Side-chain substitutions in an antibody Fv designed against a bacterial ester cyclase

The target was a bacterial ester cyclase with this sequence: MSLERNKSLVAQFYGALERADFDAVAAMCSADFVFYGQIDSPRPGIEGFIEAEKKHLDAFENLTMTPQMLVAEGDRVAAYVVVEGDHVGEFYGVPPTGAHLRMSMLNLFTIVDGKVTEKRAHYDRLDHIEQLTAGR

The starting Fv, with its heavy (H:) and light (L:) chains each numbered sequentially, was: VH: QVQLVQSGAEVKKPGASVKVSCKASGYNFLRSFMHWVRQAPGQGLEWMGRIVPATGLTKYAPRLQDRVTMTRDTSTSTVYMELSSLRSEDTAVYYCARVRVKATDNKAVWGQGTTVTVSS VL: DVVMTQSPLSLPVTLGQPASISCKSSQSRPYPSAIKKLNWFQQRPGQSPRRLIYKGSNLASGVPDRFSGSGSGTDFTLKISRVEAEDVGVYYCMQTIESLRTFGQGTRLEIK

Here is the predicted structure of the unmutated complex.
Amino acid sequence: MSLERNKSLVAQFYGALERADFDAVAAMCSADFVFYGQIDSPRPGIEGFIEAEKKHLDAFENLTMTPQMLVAEGDRVAAYVVVEGDHVGEFYGVPPTGAHLRMSMLNLFTIVDGKVTEKRAHYDRLDHIEQLTAGR
Amino acid sequence: QVQLVQSGAEVKKPGASVKVSCKASGYNFLRSFMHWVRQAPGQGLEWMGRIVPATGLTKYAPRLQDRVTMTRDTSTSTVYMELSSLRSEDTAVYYCARVRVKATDNKAVWGQGTTVTVSS
Amino acid sequence: DVVMTQSPLSLPVTLGQPASISCKSSQSRPYPSAIKKLNWFQQRPGQSPRRLIYKGSNLASGVPDRFSGSGSGTDFTLKISRVEAEDVGVYYCMQTIESLRTFGQGTRLEIK
Repeated sequence: MSLERNKSLVAQFYGALERADFDAVAAMCSADFVFYGQIDSPRPGIEGFIEAEKKHLDAFENLTMTPQMLVAEGDRVAAYVVVEGDHVGEFYGVPPTGAHLRMSMLNLFTIVDGKVTEKRAHYDRLDHIEQLTAGR
Repeated sequence: QVQLVQSGAEVKKPGASVKVSCKASGYNFLRSFMHWVRQAPGQGLEWMGRIVPATGLTKYAPRLQDRVTMTRDTSTSTVYMELSSLRSEDTAVYYCARVRVKATDNKAVWGQGTTVTVSS
Repeated sequence: DVVMTQSPLSLPVTLGQPASISCKSSQSRPYPSAIKKLNWFQQRPGQSPRRLIYKGSNLASGVPDRFSGSGSGTDFTLKISRVEAEDVGVYYCMQTIESLRTFGQGTRLEIK
């Protein structure tokens, strides 16, 4: 019962992000929410996370976030997510190239009392930058 | 208010080139692609390519890539489309278009169109 | 090259009746995100095109809710629940595939 509710919450989280419905994203997160973009780099607070996501969304046109697989155990959900977009703004120091980005991420969510309390991202930034900067 | 204003109609002979301009206003010119789309008389829409205004980098439809060149002037917020080695089948209305999908700005805006007639 | 094929190419409709336009991609193994890259445009007689639907099912600003978009894989549909006189024009699907944009050939909607 709680596992399916937790998976549903994570699917809704990505839907809201894709629409840039940041009020909905914030409402899904606890007051003590922490985001980890890298293993030892905590970023506490939903406002900082939303600010970072706004910058990412603004760097790409037609950005999509598609959860392809959700796995739940205990209070955790692992989400295998495919993100795509066309590079129209600065992203990690790379000026806009017009390249199509298609990347995968694995994100680990912790959910307590129906709220996301922690999100840990795992992704290959070198692959992202190589896709954006490779001529073809 | 977002506006795209194109240069006026052109009449050209086969083998010539044409350069159409599109001046943008009312939005951040550097943060959105500019597309070019043409429509031959009585025919459908054909995507020609797009330019990234901030860097000038382009992507062209494979069918046209040997003949089309897109450039921009960031100081005037203007993009240009040049089509060379004109043929009679290049007779069309040429549109610039901003087709943006972002959270805060998802409006598509098209220029008024520029008629290019290629005849001997 | 991917081709977008619309059907029907000509669609006579009685006022107040529903209309449905099909768009099919020739892409053999589309990603699950294919629907999210689909747009629908309307071109009224003598006018520039305007966007009706983006990301497969989202209504563009100012588009009445009698328009809807749906689909999956390679098969996409635009529906008008009740056709009005102002709906006369040509409808195009367009999909973004690997940074290329491909239009369907268009569907001309007419009032019977």

All structures and binding outcomes described here were predicted by computation, and none was measured in an assay.

Variant 1. With the starting design as the reference, H:R50Q replaced a CDR-H2 arginine that lay against target Gly98 and hydrogen-bonded to its backbone. The substitution appeared to impair predicted binding. No reliable pose emerged, but the shorter, neutral glutamine may have been unable to reproduce the arginine's bond.

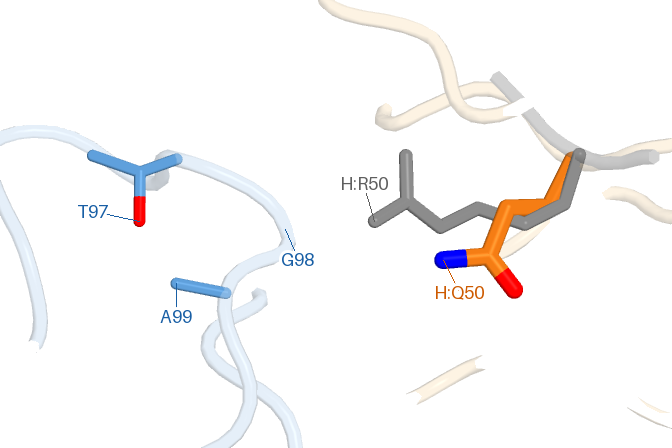
H:R50Q is shown near target Thr97, Gly98 and Ala99, with the old side chain in gray, the new one in orange and target residues in blue. Each close-up shows one of several predicted models, with close polar atoms joined by dashes; some don't hold up in repeat predictions, and the text doesn't count them.

Variant 2. L:S99F changed a CDR-L3 serine that only grazed target Asp86, Gly98, Ala99 and His100. Under this substitution, the interface was predicted to become weaker. The phenylalanine could not be placed with confidence; a large nonpolar ring may have been hard to accommodate beside these mostly small or polar residues.

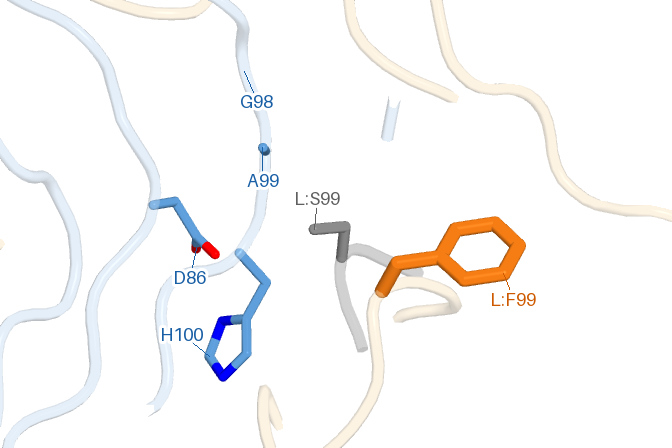
L:S99F is shown with target Asp86, Gly98, Ala99 and His100.

Variant 3. H:F33H altered a CDR-H1 phenylalanine that rested against target Glu61, Asp86, Val88 and Gly98 and formed a backbone hydrogen bond to Glu61. Computed affinity for the target worsened. The new contacts were uncertain, although a polar imidazole would plausibly be a poorer partner for the hydrocarbon side chain of target Val88.

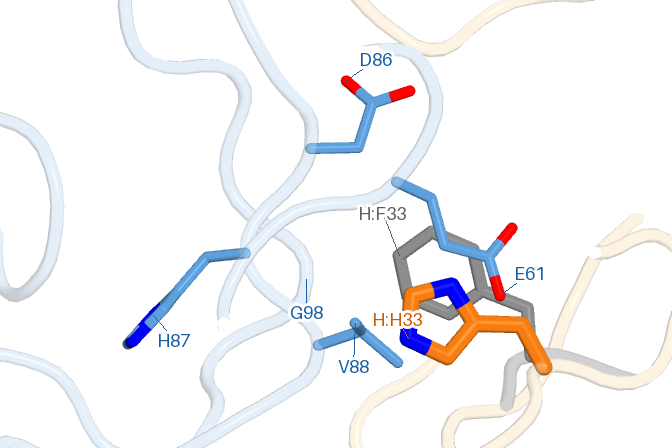
H:F33H is overlaid on the reference pose beside target Glu61, Asp86, Val88 and Gly98.

Variant 4. H:R50A/H:A54K changed two CDR-H2 residues, the arginine bonded to target Gly98 and an alanine in slight contact with target Pro96. Relative to the reference, the pair lowered predicted affinity and gave no dependable structure. Loss of the arginine's hydrogen bond was a plausible cause, but the effect of the added lysine could not be separated from it.

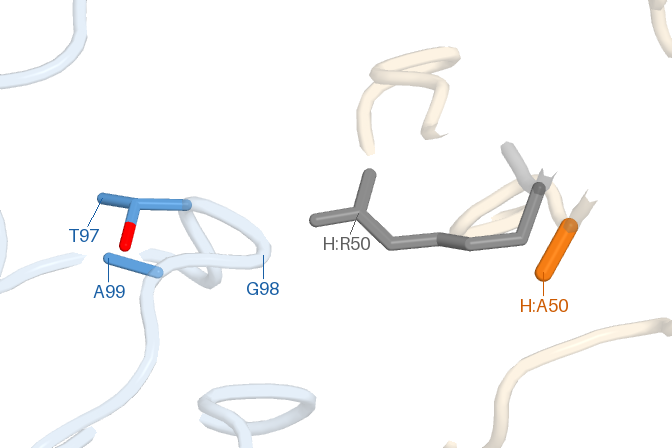
H:R50A is shown with target Thr97, Gly98 and Ala99.

Variant 5. H:R50G removed the whole side chain that had reached the backbone of target Gly98. This appeared to impair binding in the model, and the bound arrangement was unresolved. Glycine could supply neither the packing nor the side-chain hydrogen bond, and it may also have loosened the base of CDR-H2.

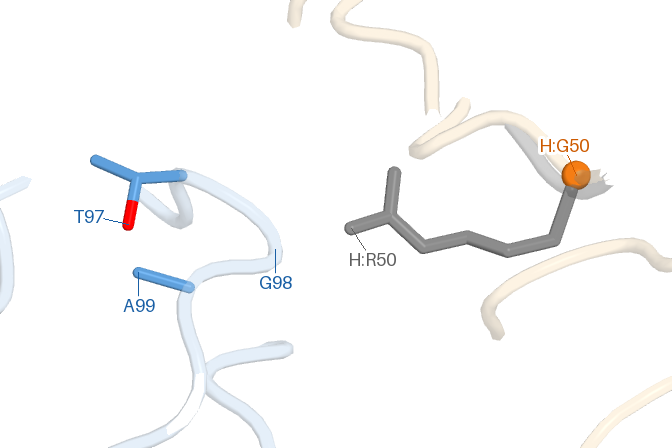
H:R50G is overlaid on the reference pose beside target Thr97, Gly98 and Ala99.

Variant 6. H:R31I replaced a CDR-H1 arginine that made only glancing contact with target Asp58, Glu61, Val88 and Gly89. With isoleucine, the interface was expected to become weaker. No trustworthy pose was obtained, and the sparse original contacts did not explain the loss, though the arginine may have provided longer-range attraction to the two acidic residues.

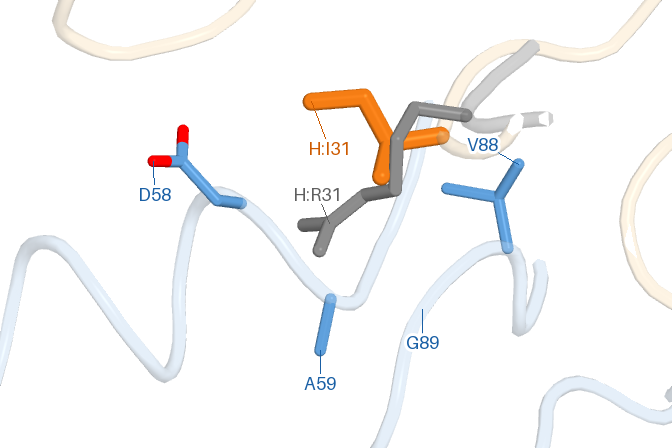
H:R31I is shown with target Asp58, Ala59, Val88 and Gly89.

Variant 7. H:R50M/L:K36R exchanged both the arginine at target Gly98 and a CDR-L1 lysine. That lysine formed a salt bridge with target Glu18, lay against Glu18 and Thr64, and hydrogen-bonded to Thr66 and the backbone of Met65. Predicted affinity worsened, and neither new side chain could be located reliably. Methionine lacked arginine's hydrogen-bond donors, while a broad guanidinium group may have fitted poorly where lysine's compact tip had served several partners. Either substitution could have been responsible.

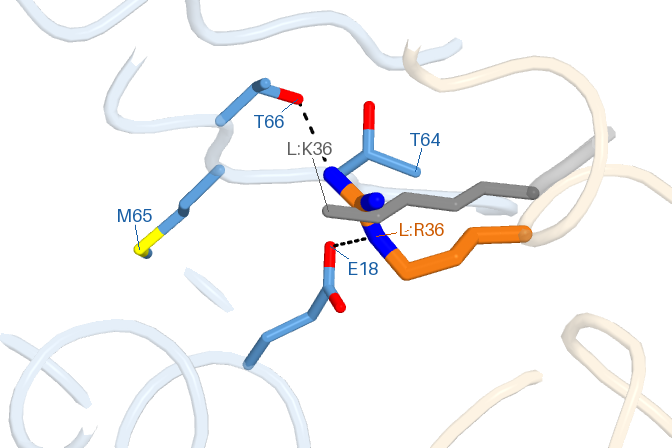
L:K36R is shown with target Glu18, Thr64, Met65 and Thr66.

Variant 8. H:V52D put aspartate in place of a CDR-H2 valine that sat against target Pro96. Compared with the reference, it lowered computed affinity. The resulting geometry was uncertain, but pressing a carboxylate against the nonpolar proline ring would probably cost hydration without providing a polar partner in return.

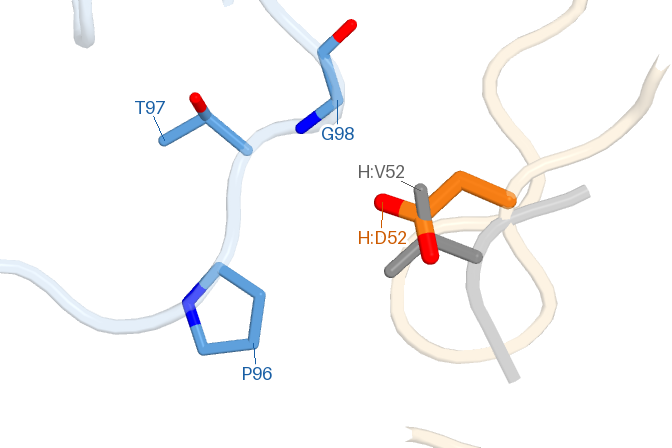
H:V52D is shown with target Pro96, Thr97 and Gly98.

Variant 9. H:V101L lengthened a CDR-H3 valine that contacted target Asn62 and shared a backbone-to-backbone hydrogen bond with it. The substitution appeared to have essentially no effect on predicted binding and was not retained. Leucine still lay against Asn62 but lost the hydrogen bond, while H:Phe33 gained contact with target His87 and lost its backbone bond to target Glu61. Added packing may have roughly offset the lost bonds.

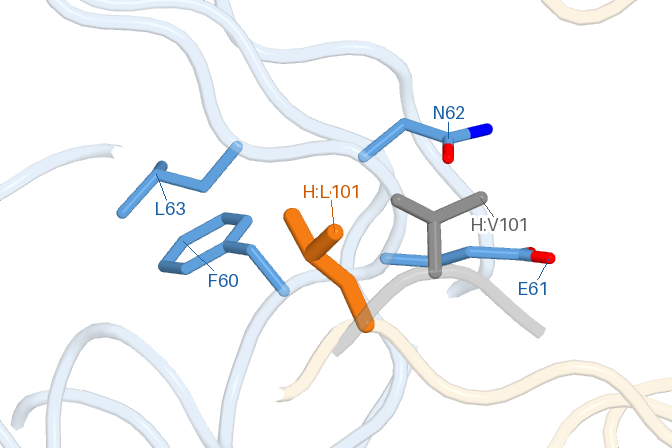
H:V101L is shown with target Phe60, Glu61, Asn62 and Leu63.

Variant 10. H:R31K/H:F33Y changed the arginine lying loosely near target Asp58 and Glu61, together with the phenylalanine resting on target Glu61, Asp86, Val88 and Gly98. Under these substitutions, the modelled interface became weaker, and no pose was well supported. The tyrosine hydroxyl may have crowded its site, or lysine may have been an inadequate stand-in for arginine; the pair did not distinguish these possibilities.

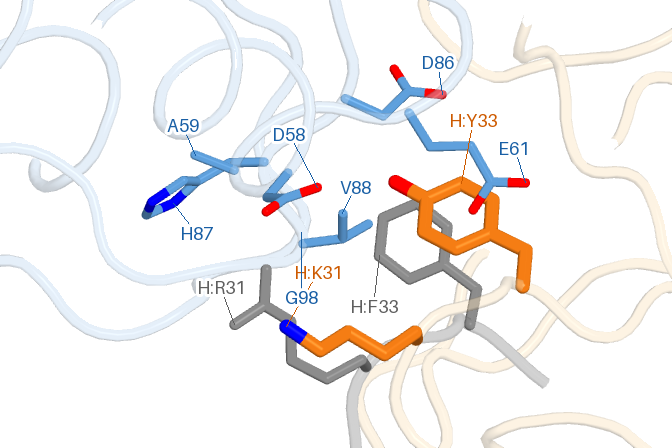
H:R31K/H:F33Y is shown with target residues including Asp58, Glu61, Asp86 and Val88.

Variant 11. H:V101K introduced lysine at the CDR-H3 valine whose backbone paired with that of target Asn62. Predicted affinity for the target fell. The lysine's contacts could not be established, but since leucine had been tolerated, its charge or greater reach was a likelier cause than the absence of valine itself.

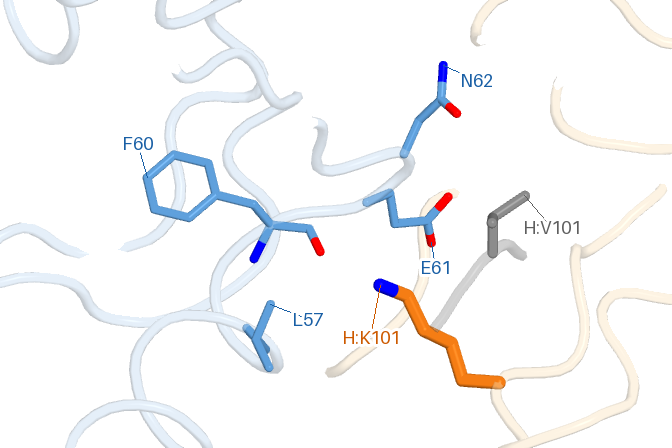
H:V101K is overlaid on the reference pose beside target Leu57, Phe60, Glu61 and Asn62.

Variant 12. H:R50L placed a branched hydrocarbon where arginine had hydrogen-bonded to target Gly98. Against the reference, it lowered expected affinity and left the pose in doubt. Glutamine, glycine and leucine had each fallen short as single substitutions, suggesting that this site called for arginine's combination of length and a charged, hydrogen-bonding tip.

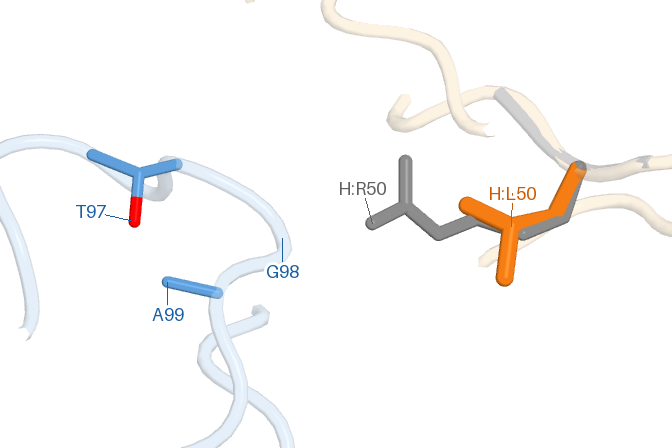
H:R50L is overlaid on the reference pose beside target Thr97, Gly98 and Ala99.

Variant 13. H:F33L substituted leucine for the aromatic residue that contacted target Glu61, Asp86, Val88 and Gly98. It appeared to improve predicted binding greatly, and the variant became the reference. Leucine kept the backbone bond to Glu61 and packed against Glu61 and Val88. In CDR-H3, H:Val101 gained a further backbone hydrogen bond to target Asn62, and H:Lys102 bonded to the backbone of target Phe60. A smaller side chain that remained nonpolar may have let the neighboring loop settle more closely onto the target.

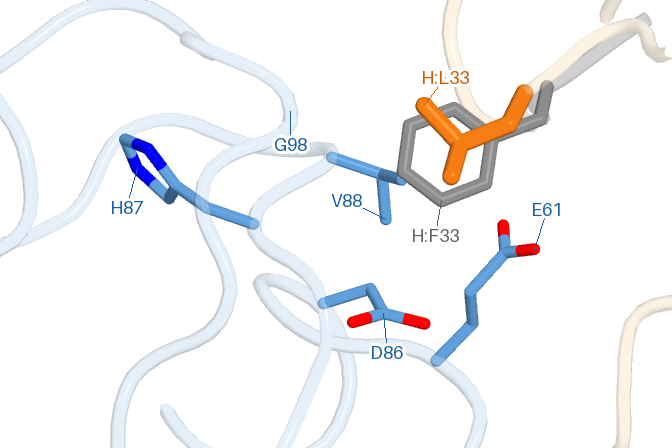
H:F33L is shown with target Glu61, Asp86, His87, Val88 and Gly98.

Variant 14. H:L33W replaced that leucine, seated against target Glu61 and Val88, with tryptophan. The interface was predicted to become much weaker. No credible pose showed where the indole went, but the result was consistent with a confined site better suited to an aliphatic side chain than to a rigid ring.

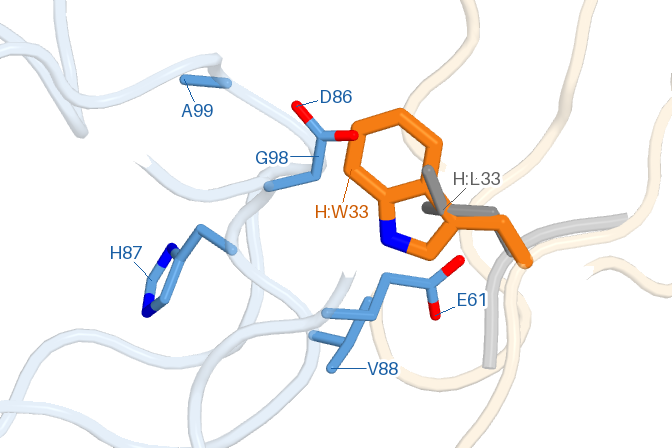
H:L33W is overlaid on the reference pose beside target Glu61, Asp86, Val88 and Gly98.

Variant 15. L:P32A changed a CDR-L1 proline that lightly brushed target Thr66 and Gln68. Computed affinity improved, and the substitution joined H:F33L in the reference. Alanine itself made only marginal contact with target Arg102, but L:Arg29 now lay against that residue, the backbone of L:Pro30 hydrogen-bonded to it, and L:Tyr31 packed against target Gln68. Meanwhile, H:Lys102 lost its bond to target Phe60, and L:Lys36 lost its packing against target Glu18. Releasing proline's constraint on the backbone probably allowed the adjacent residues to take up more favorable positions.

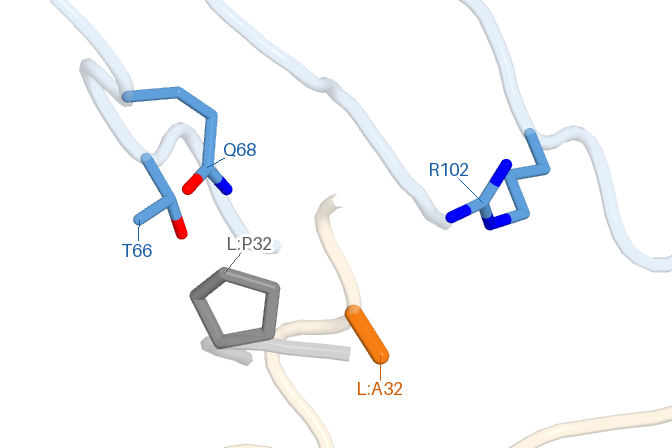
L:P32A is shown with target Thr66, Gln68 and Arg102.

Variant 16. H:V99L/L:Y31D altered a CDR-H3 valine with no persistent target contact and a CDR-L1 tyrosine that rested on target Gln68, Met69 and Tyr80, with a backbone hydrogen bond to Gln68. Relative to the reference, the pair raised predicted affinity, and both substitutions were carried forward. L:Asp31 formed a salt bridge with target Arg102 and both touched and hydrogen-bonded to Gln68, whereas H:Leu99 only skimmed target Asn62. L:Arg29 no longer lay against target Arg102, which removed a close approach of like charges. L:Ser33 gained contact with target Thr66, the two lysine contacts lost in variant 15 returned, and H:Ala103 lost its packing against target Arg19. Better charge matching around target Arg102 was a plausible explanation, although neither substitution was tested alone.

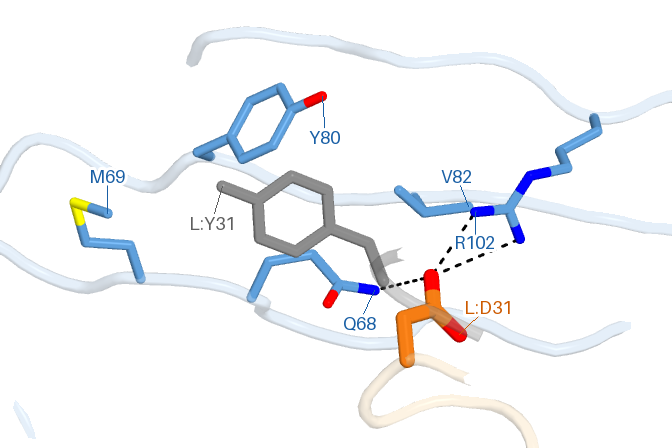
L:Y31D is shown with target Gln68, Met69, Tyr80, Val82 and Arg102.

Variant 17. H:K102R exchanged a CDR-H3 lysine that hydrogen-bonded to the backbones of target Asp58 and Phe60 and lay along Glu61. It appeared to leave predicted binding about the same, so the reference was kept. Arginine retained the bond to Asp58 and added a salt bridge with it, but gave up the Phe60 and Glu61 contacts. H:Ala103 regained contact with target Arg19, while H:Ser32 lost a hydrogen bond to target Glu61. These gains and losses probably came close to cancelling.

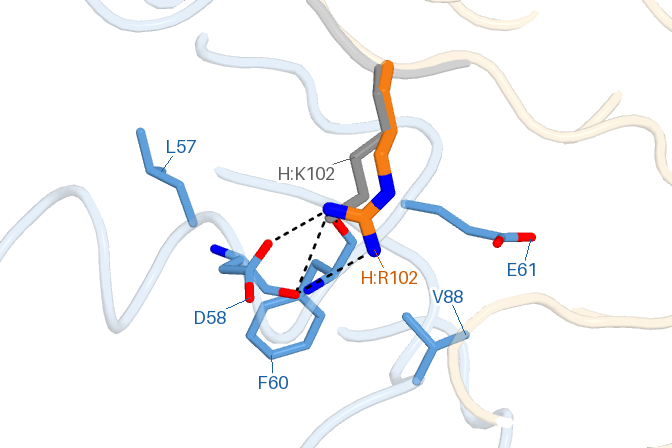
H:K102R is shown with target Leu57, Asp58, Phe60, Glu61 and Val88.

The best design overall was variant 16, which carried H:F33L/H:V99L/L:Y31D/L:P32A. Its interface was modelled with confidence, and it was predicted to bind far better than the starting Fv.

Its sequence was: VH: QVQLVQSGAEVKKPGASVKVSCKASGYNFLRSLMHWVRQAPGQGLEWMGRIVPATGLTKYAPRLQDRVTMTRDTSTSTVYMELSSLRSEDTAVYYCARLRVKATDNKAVWGQGTTVTVSS VL: DVVMTQSPLSLPVTLGQPASISCKSSQSRPDASAIKKLNWFQQRPGQSPRRLIYKGSNLASGVPDRFSGSGSGTDFTLKISRVEAEDVGVYYCMQTIESLRTFGQGTRLEIK

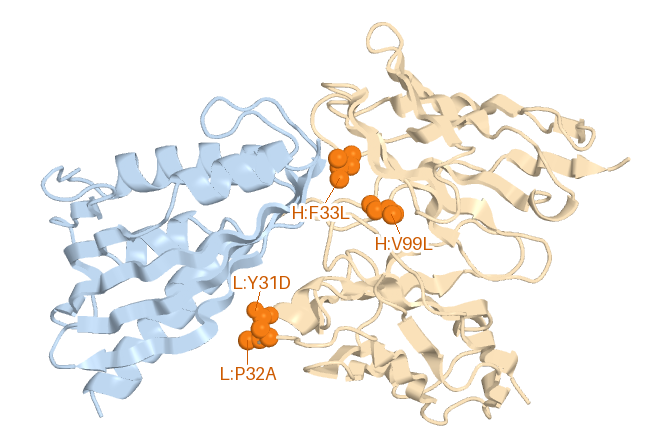
The whole final complex is shown with the target in pale blue, the binder in pale orange and the side chains that differ from the start as orange spheres.

On the heavy chain, the predictions favored a compact nonpolar side chain, H:Leu33, against target Glu61, Asp86 and Val88. The target loop from Pro96 to Gly98 was best served by the long hydrogen-bond donor H:Arg50 and the nonpolar H:Val52, with further contacts from H:Thr55 and H:Leu57. Beside target Asn62, either valine or leucine suited H:101, and either lysine or arginine at H:102 reached the backbone of target Asp58.

On the light chain, the predictions favored complementary charges: L:Asp31 with target Arg102, L:Lys36 with target Glu18, L:Lys37 with target Glu84 and L:Arg101 with target Asp86. Support for these pairings came mainly from the modelled contacts, since none was varied in isolation. Alanine was preferred to proline at L:32, and the small, polar L:Ser99 hydrogen-bonded to the backbone of target His100 in the final model.

The predictions argued against aromatic rings at H:33, a bulky ring at L:99, an acidic residue at H:52, lysine at H:101 and replacement of H:Arg50. They also favored keeping H:Arg31, even though it made little direct contact with the target.